The starting design is a 63-residue minibinder whose three helices rest against strands and neighbouring loops of a bacterial target, the Immunity MXAN-0049 protein domain-containing protein.

Starting design: MTMLERLTRSLMIDFGIESEEEAEVVARQVIEDGRKLGVPPPFDARVFIAALRRAVREEAERR

Target: MDYFELFQSEKVENAVELMGLDKNQYSYSMKEEDFSALDKLKVAYYSGRDTEEVCDILKEPTYLISNEIKRLFELYDKSIEYKGVQLFSTAGENTKSPLYWVADFPMPECMHESSGKYDNGMLKELVLDRKKIRGLDIFRVAGLLEYKIIVSLPVAESLLRRRLYGIGLRKVKVV

Folding the sequences together gives this model.
């Protein structure tokens, strides 16, 4: 089975910048205890200028997924927990109030030994160990400074069938 | 009607928040954000939202 990294598309130049989220709480290094301490629903703000792009996935201050992606993910894995971030534009009569979610993805130690650089320790190419991801459709890779969301082929195909904006999918090597 | 009730209804009607329970949680947070930023609680939810938007924008510009 093929697997794909889900990310914010590199073609997104002016993603919304969120205000009102504590970057020490909403971070790439968040652990399960930190997730438990988050409010179930938190208000945040954005400027709402016409040049800003409201994508189905945001990567700062941590990864946030749109309500549509969350509903899709729930079809494949009902064990993932979510906490909401309700956005309000600071622009005049803007009535858009996008709803985003922080997800508590499974985080297996699933890197295959062939993915690491031996001498300098830097990751050159991510390679997943098939035995360690068996039965997972949606997960995050443990042991990385980067926030990497991995989805199975069925999930990737479902994402592509939606009219989502600003997402990217890239095949990941699995051995 | 209280300001909390007025704002909750405005969030559902004008901003499309689907559940009253969720809208009330949001309303409580935006009221508290307004209080921290010195926004007085007016009678009108839309007037409050406009003032809050201005205060948040001004705070962001100071940083």

The binder's first helix meets target Phe88, its second runs along target Leu41, Val43 and Tyr45, and its third reaches the loop around target Thr90. All structures and outcomes here are computed predictions, untested by experiment. Each mutant is made from, and compared with, the best design so far, called the template.

Q: Binder Asp14, in the first helix, only grazes target Thr95. Is predicted binding gained or reduced with alanine in place of Asp14?

A: Reduced. The mutant cannot be placed reliably on the target, which so faint a contact does not explain.

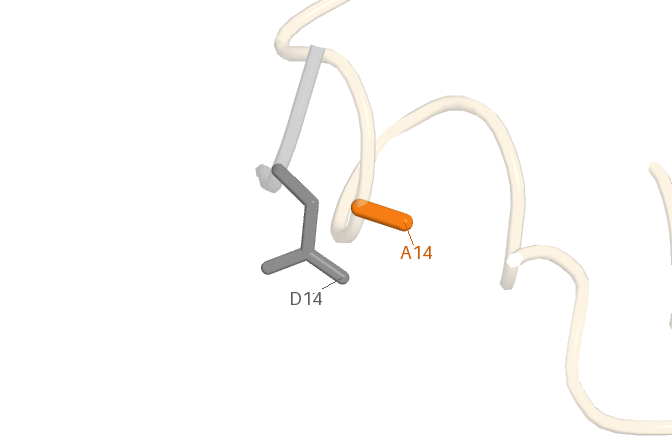
Alanine in place of Asp14, with the old side chain gray and the new one orange; target residues, blue in close-ups, are too distant to appear here. Dashes in these pictures mark polar contacts in a single prediction; the text follows the consensus of the predictions, so the two can differ.

Q: Binder Leu11, in the same helix, rests on target Phe88. Does arginine in place of Leu11 send predicted binding up, down, or leave it flat?

A: Down. No dependable binding arrangement emerges, probably because a long, charged side chain is a poor replacement for leucine's compact hydrophobic contact.

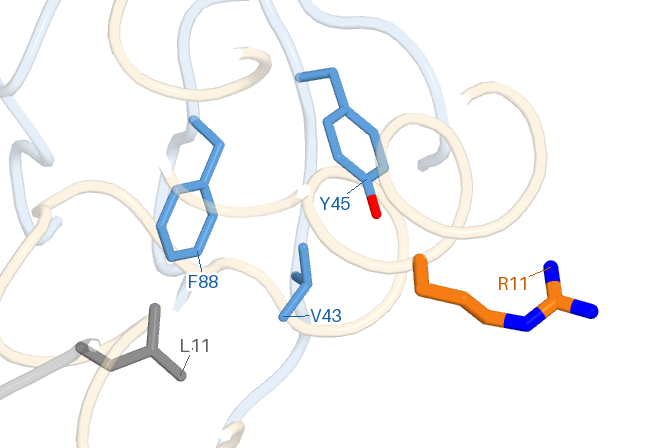
Arginine in place of Leu11, overlaid on the template's pose, with target Val43, Tyr45 and Phe88.

Q: Binder Ala60, in the third helix, just reaches target Met19. What is the predicted verdict on methionine in place of Ala60?

A: Strongly beneficial, and this mutant becomes the template. Met60 lies against target Met19 and Tyr46, while binder Glu59 also gains contact with that target methionine. The flexible, nonpolar side chain seems to cover surface beyond alanine's reach.

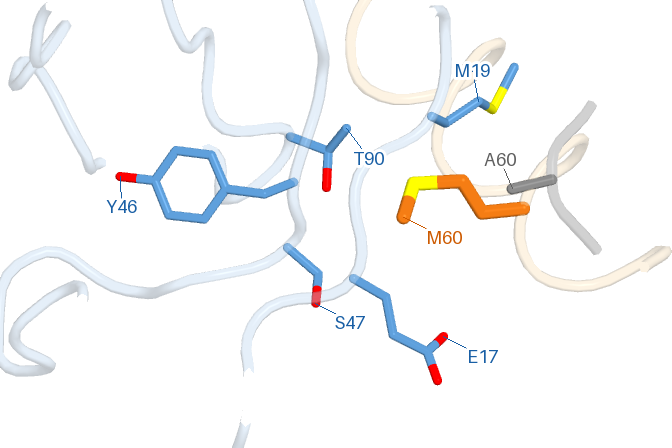
Methionine in place of Ala60, with target Glu17, Met19, Tyr46, Ser47 and Thr90.

Q: Arg63, at the binder's tail, brushes target Met19. Is modelled binding gained or reduced with tryptophan in place of Arg63?

A: Greatly reduced. Trp63 does settle against target Met19, so the contacts leave the loss unexplained. Touching more of the target does not guarantee a better design.

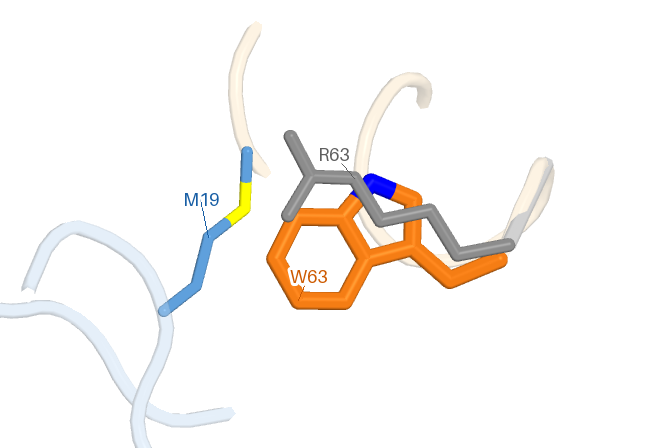
Tryptophan in place of Arg63, with target Met19.

Q: Binder Phe15, in the first helix, leans on target Phe88 and Thr95. Up, down, or flat: where does predicted binding go with serine in place of Phe15?

A: Down. Ser15 only skims target Thr95 and Ser97. Binder Met60 gains target Ser47, but binder Val30 leaves target Val43, and binder Arg53 loses its hydrogen bond to target Asn94. Serine is probably too small to replace the ring's packing.

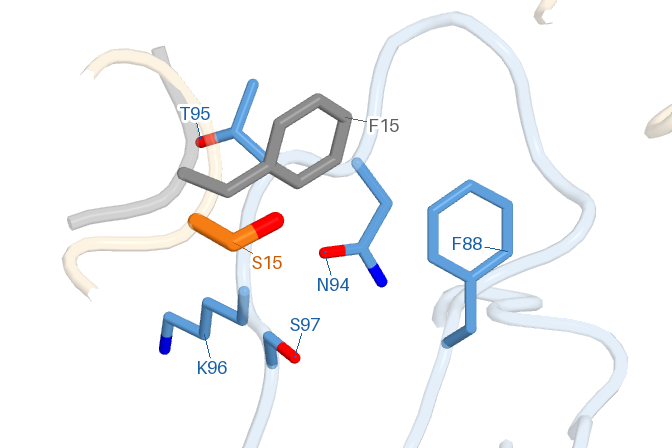
Serine in place of Phe15, with target Phe88, Asn94, Thr95, Lys96 and Ser97.

Q: In the binder's third helix, Arg53 hydrogen-bonds to the backbone of target Ser89, Gly92 and Asn94, and Glu59 touches target Met19. What is the computed verdict on tyrosine in place of Arg53 with leucine in place of Glu59?

A: Strongly detrimental. The mutant finds no convincing position on the target. Losing the arginine's hydrogen bonds without a suitable replacement may contribute, but either substitution could be responsible.

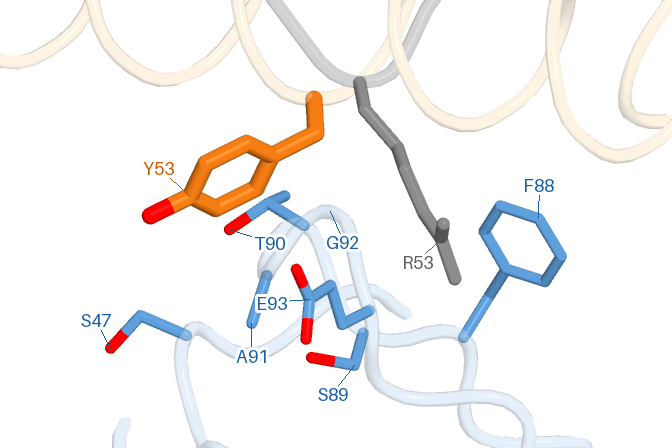
Tyrosine in place of Arg53, overlaid on the template's pose, with target Ser47 and Phe88 through Glu93.

Q: The template's Phe15 contacts target Phe88 and Thr95. Is predicted binding gained or reduced with histidine in place of Phe15?

A: Reduced. His15 stays on target Phe88 and hydrogen-bonds to target Ser97. Binder Met60 gains target Ser47, while binder Arg53 loses its packing against target Gly92. Together with the serine result, this suggests that a nonpolar ring is worth more here than a polar group.

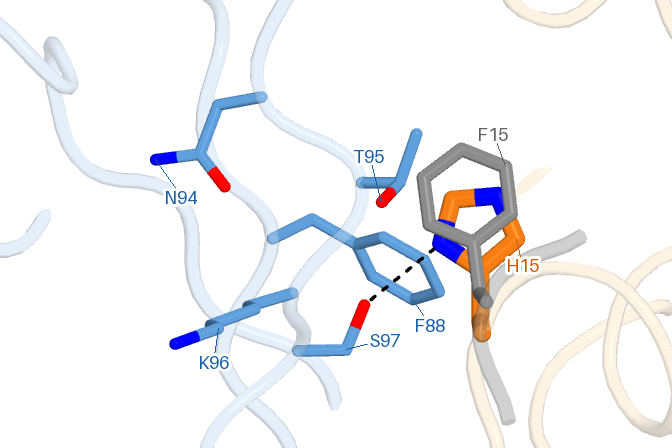
Histidine in place of Phe15, with target Phe88 and Asn94 through Ser97.

Q: Binder Asp33, in the second helix, hydrogen-bonds to target Tyr45, and binder Arg57, in the third, to the backbone of target Thr90. With alanine in place of both, is expected binding up, down, or flat?

A: Far down, with no trustworthy model of the complex. Alanine's side chain can make neither hydrogen bond, so the binder plausibly loses its anchoring, though the pair does not reveal which loss matters more.

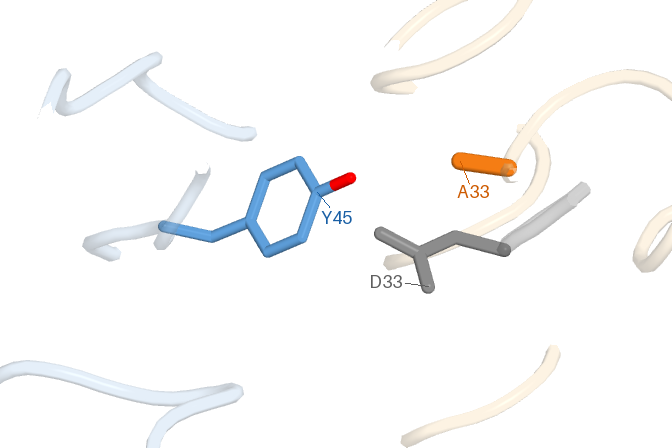
Alanine in place of Asp33, with target Tyr45.

Q: Binder Asp33 both hydrogen-bonds to target Tyr45 and lies against it. What is the predicted verdict on glutamate in place of Asp33?

A: Strongly detrimental. The binder's placement becomes uncertain even though the charge is preserved. Glutamate is one methylene longer, which suggests that exact reach matters at this position.

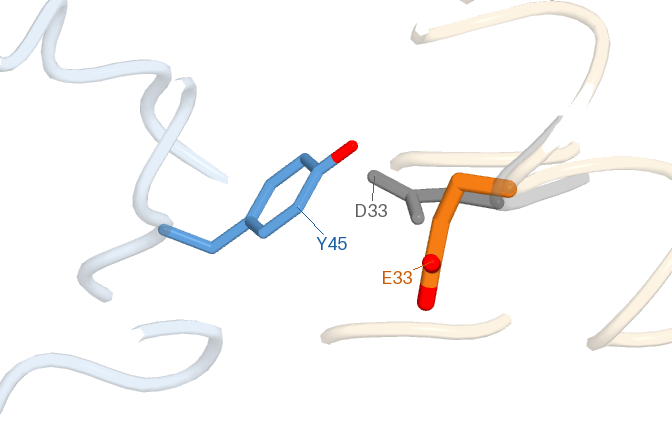
Glutamate in place of Asp33, overlaid on the template's pose, with target Tyr45.

Q: Besides bonding to the target's backbone, binder Arg53 lies along target Thr90, Ala91 and Gly92. Is computed binding gained or reduced with phenylalanine in place of Arg53?

A: Gained, by a wide margin, and Phe53 joins Met60 in the template. The ring gives up those hydrogen bonds and nestles against target Tyr45, Phe88 and Thr90. Binder Phe15 trades target Thr95 for a backbone-to-backbone hydrogen bond with target Ser97, and binder Val26 picks up target Leu41 and Phe88.

Burying a ring beside the target's aromatic residues apparently outweighs the lost bonds. The earlier tyrosine mutant may have suffered from its extra hydroxyl or from the accompanying Leu59.

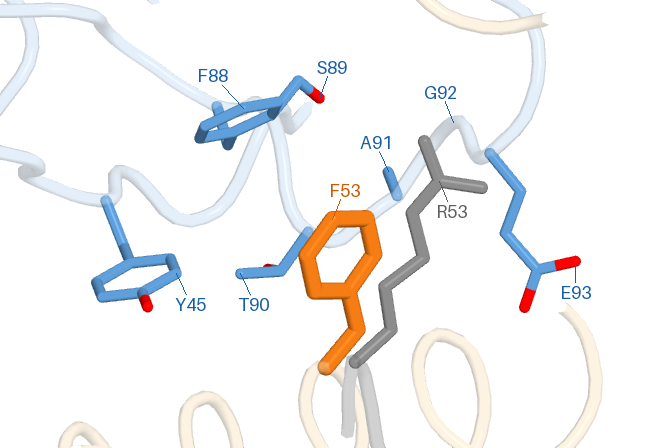
Phenylalanine in place of Arg53, with target Tyr45 and Phe88 through Glu93.

Q: Binder Glu22, early in the second helix, touches target Leu41. Up, down, or flat: how does predicted binding respond to leucine in place of Glu22?

A: Sharply down. Leu22 still touches target Leu41, but binder Phe15 and Arg57 lose their hydrogen bonds to the target, and binder Ile17 leaves target Gln86. An acidic residue here may help position the whole binder, though the local contact does not show how.

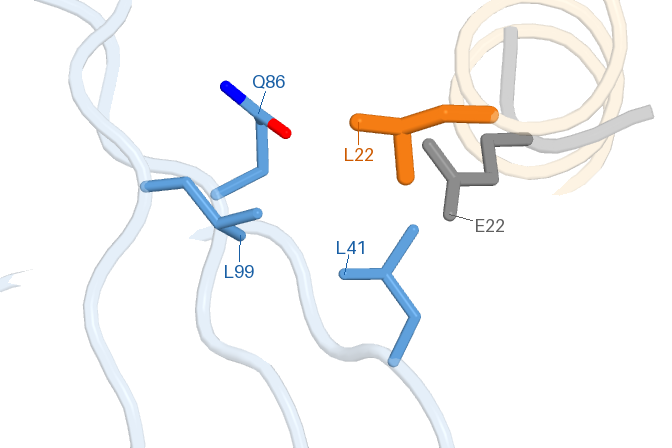
Leucine in place of Glu22, with target Leu41, Gln86 and Leu99.

Q: Binder Glu22 sits against target Leu41, while Ala50, in the binder's third helix, scarcely meets target Glu93. What is the modelled verdict on aspartate in place of Glu22 with arginine in place of Ala50?

A: Beneficial, and both substitutions enter the template. Asp22 keeps the negative charge and the contact with target Leu41, and Arg50 extends onto target Glu93. Their opposite charges may favor that new contact, although no salt bridge is modelled and neither substitution can be credited alone.

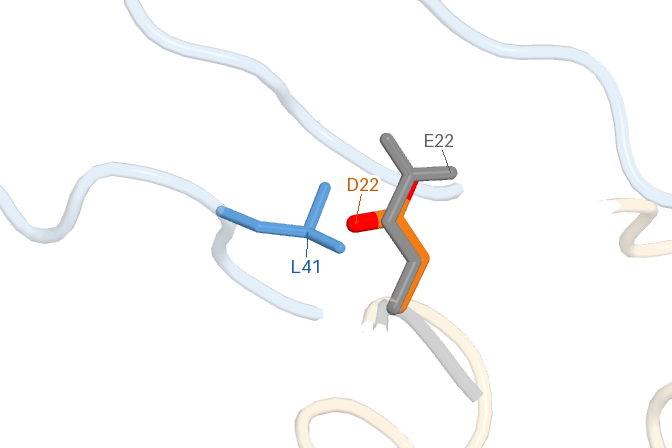
Aspartate in place of Glu22, with target Leu41.

Q: Binder Val26, in the second helix, fits among target Leu41, Val43, Gln86 and Phe88. Is predicted binding gained or reduced with phenylalanine in place of Val26?

A: Reduced. Phe26 loses target Phe88, which binder Ile17 now touches. Binder Phe15 also loses its backbone hydrogen bond, and binder Val25 and Met60 part from target Leu41 and Tyr45, respectively. The ring probably crowds a space suited to valine.

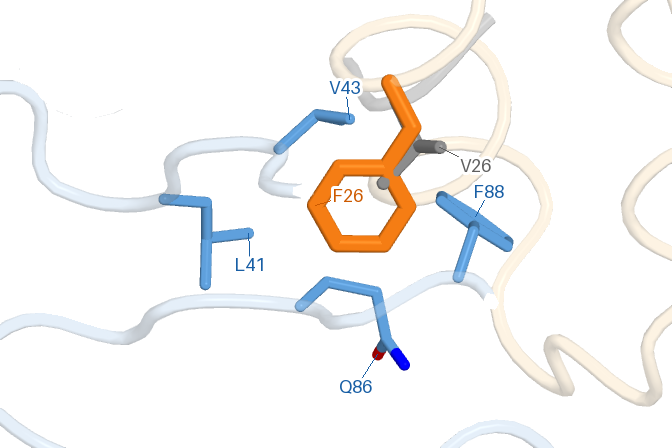
Phenylalanine in place of Val26, with target Leu41, Val43, Gln86 and Phe88.

Q: Binder Phe15 touches target Phe88 and bonds through its backbone to target Ser97, while binder Arg63 grazes target Met19. With tryptophan in place of Phe15 and isoleucine in place of Arg63, is computed binding up, down, or flat?

A: Down. Trp15 keeps both interactions and adds packing against target Ser97, while Ile63 has no lasting contact. The contacts offer no clear cause, and since replacing Arg63 alone is costly in an earlier mutant, the larger ring need not be to blame.

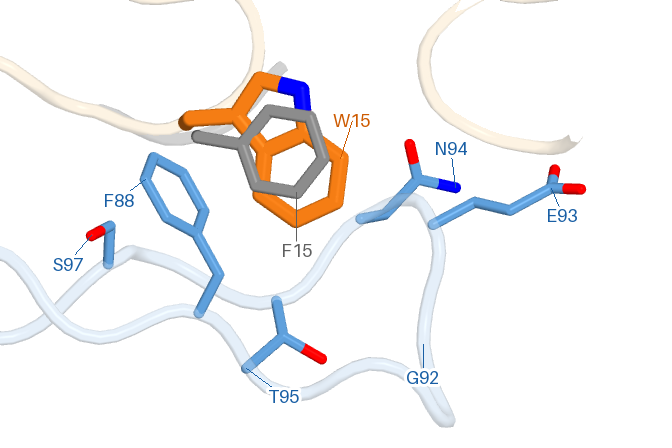
Tryptophan in place of Phe15, with target Phe88, Gly92 through Thr95, and Ser97.

Q: Binder Val30, in the second helix, rests on target Val43. What is the predicted verdict on arginine in place of Val30?

A: Strongly detrimental. Arg30 contacts target Phe88 instead. The substitution likely breaks a snug fit between valines and pushes a charge into hydrophobic surroundings.

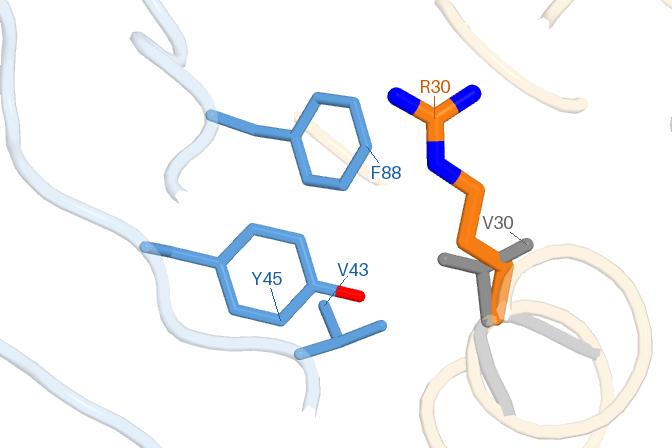
Arginine in place of Val30, with target Val43, Tyr45 and Phe88.

Q: Binder Phe53 contacts target Tyr45, Phe88, Ser89 and Thr90, and binder Arg57 hydrogen-bonds to that threonine's backbone. Is expected binding gained or reduced with isoleucine in place of Phe53 and lysine in place of Arg57?

A: Greatly reduced. Ile53 retains only target Tyr45 and Thr90, Lys57 makes no consistent contact, and binder Asp33, Val56 and Met60 each lose some packing. Preserving hydrophobicity and charge appears insufficient without the ring's breadth or arginine's reach, though the two effects cannot be separated.

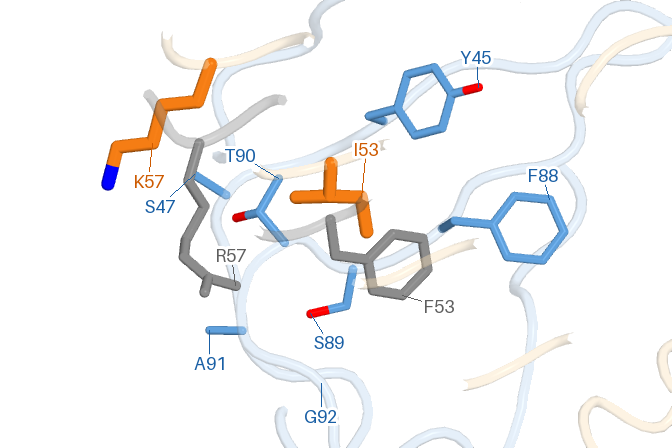
Isoleucine in place of Phe53 and lysine in place of Arg57, with target Tyr45, Ser47 and Phe88 through Gly92.

Q: Binder Arg57 holds target Thr90, and binder Arg63 lightly touches target Met19. Up, down, or flat: what is predicted for binding with valine in place of Arg57 and phenylalanine in place of Arg63?

A: Far down. Neither new residue keeps hold of the target, and the binder shifts. Its Phe53 leaves target Tyr45 and Phe88, its Phe15 loses the backbone hydrogen bond, and its Phe15 and Arg46 meet target Thr95. Arg57 may keep the third helix in register, but the tail substitution could also contribute.

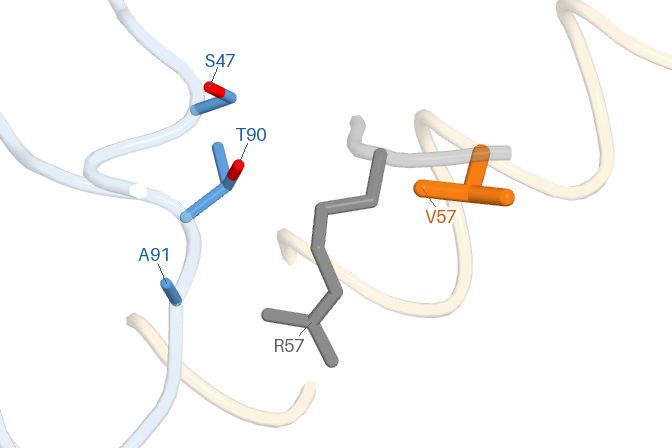
Valine in place of Arg57, with target Ser47, Thr90 and Ala91.

Q: Ile17, in the loop after the binder's first helix, touches target Gln86, and binder Asp33 hydrogen-bonds to target Tyr45. What is the computed verdict on tyrosine in place of Ile17 with methionine in place of Asp33?

A: Detrimental. Tyr17 hydrogen-bonds to target Gln86 and reaches target Leu41, and binder Asp22 forms a salt bridge with target Lys40. However, Met33 hardly meets target Val43 and Tyr45, binder Leu11 and Val56 lose packing, and binder Phe15 loses its backbone hydrogen bond. The gains at one end of the interface may not repay the loss of Asp33's bond at the other.

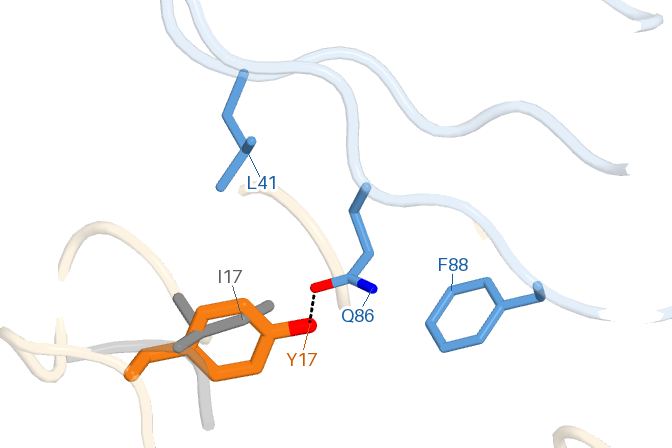
Tyrosine in place of Ile17, with the template overlaid on the mutant's pose, beside target Leu41, Gln86 and Phe88.

Q: Binder Val25, in the second helix, leans on target Leu41. Is predicted binding gained or reduced with tyrosine in place of Val25?

A: Reduced. Tyr25 lies against target Lys40 and Leu41 and hydrogen-bonds to target Asp39, while binder Glu21 gains a salt bridge to that lysine. These added contacts do not account for the decline.

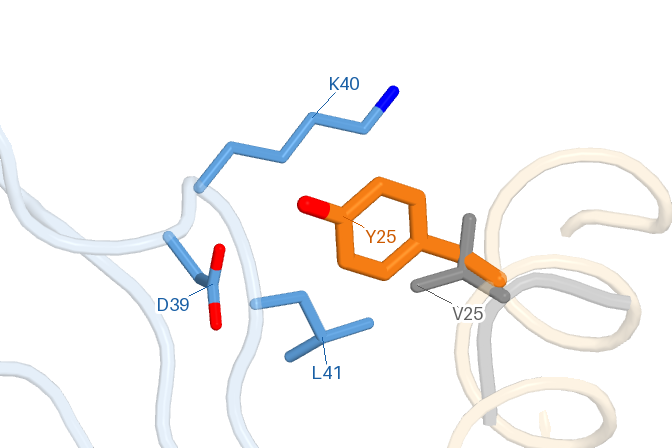
Tyrosine in place of Val25, with target Asp39, Lys40 and Leu41.

The best design of the series carries aspartate in place of Glu22, arginine in place of Ala50, phenylalanine in place of Arg53 and methionine in place of Ala60. It is predicted to bind far better than the start, and its interface is modelled with confidence.

Final design: MTMLERLTRSLMIDFGIESEEDAEVVARQVIEDGRKLGVPPPFDARVFIRALFRAVREEMERR

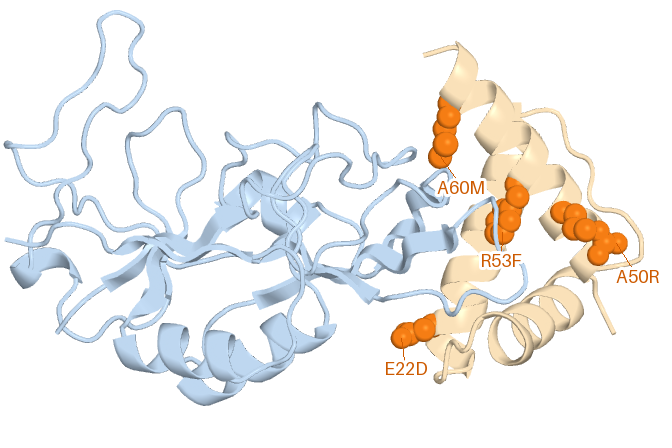
The whole final complex, with the target pale blue, the binder pale orange and side chains that differ from the start as orange spheres.

The predictions favor a binder that covers target Leu41, Val43, Tyr45 and Phe88 with nonpolar side chains of matching size. On the binder, that means compact valines at 25, 26 and 30, leucine at 11, and phenylalanines at 15 and 53. A methionine at 60 extends the cover to target Met19 and Tyr46. Binder Phe53 and Met60 bring the largest predicted gains.

Around this core, the favored design has precisely placed polar groups. Binder Asp33 bonds to target Tyr45 and binder Arg57 to the backbone of target Thr90, although Arg57 is only ever changed alongside another residue. Binder Gln29, never varied, bonds to the backbone of target Leu41 and Val43. Binder Asp22 and Arg50 are favored as a pair.

The predictions disfavor arginine at binder positions 11 and 30, bulky rings at 25 and 26, serine or histidine at 15, leucine at 22 and a longer acid at 33. They also favor keeping binder Asp14 and Arg63, even though neither makes much contact with the target.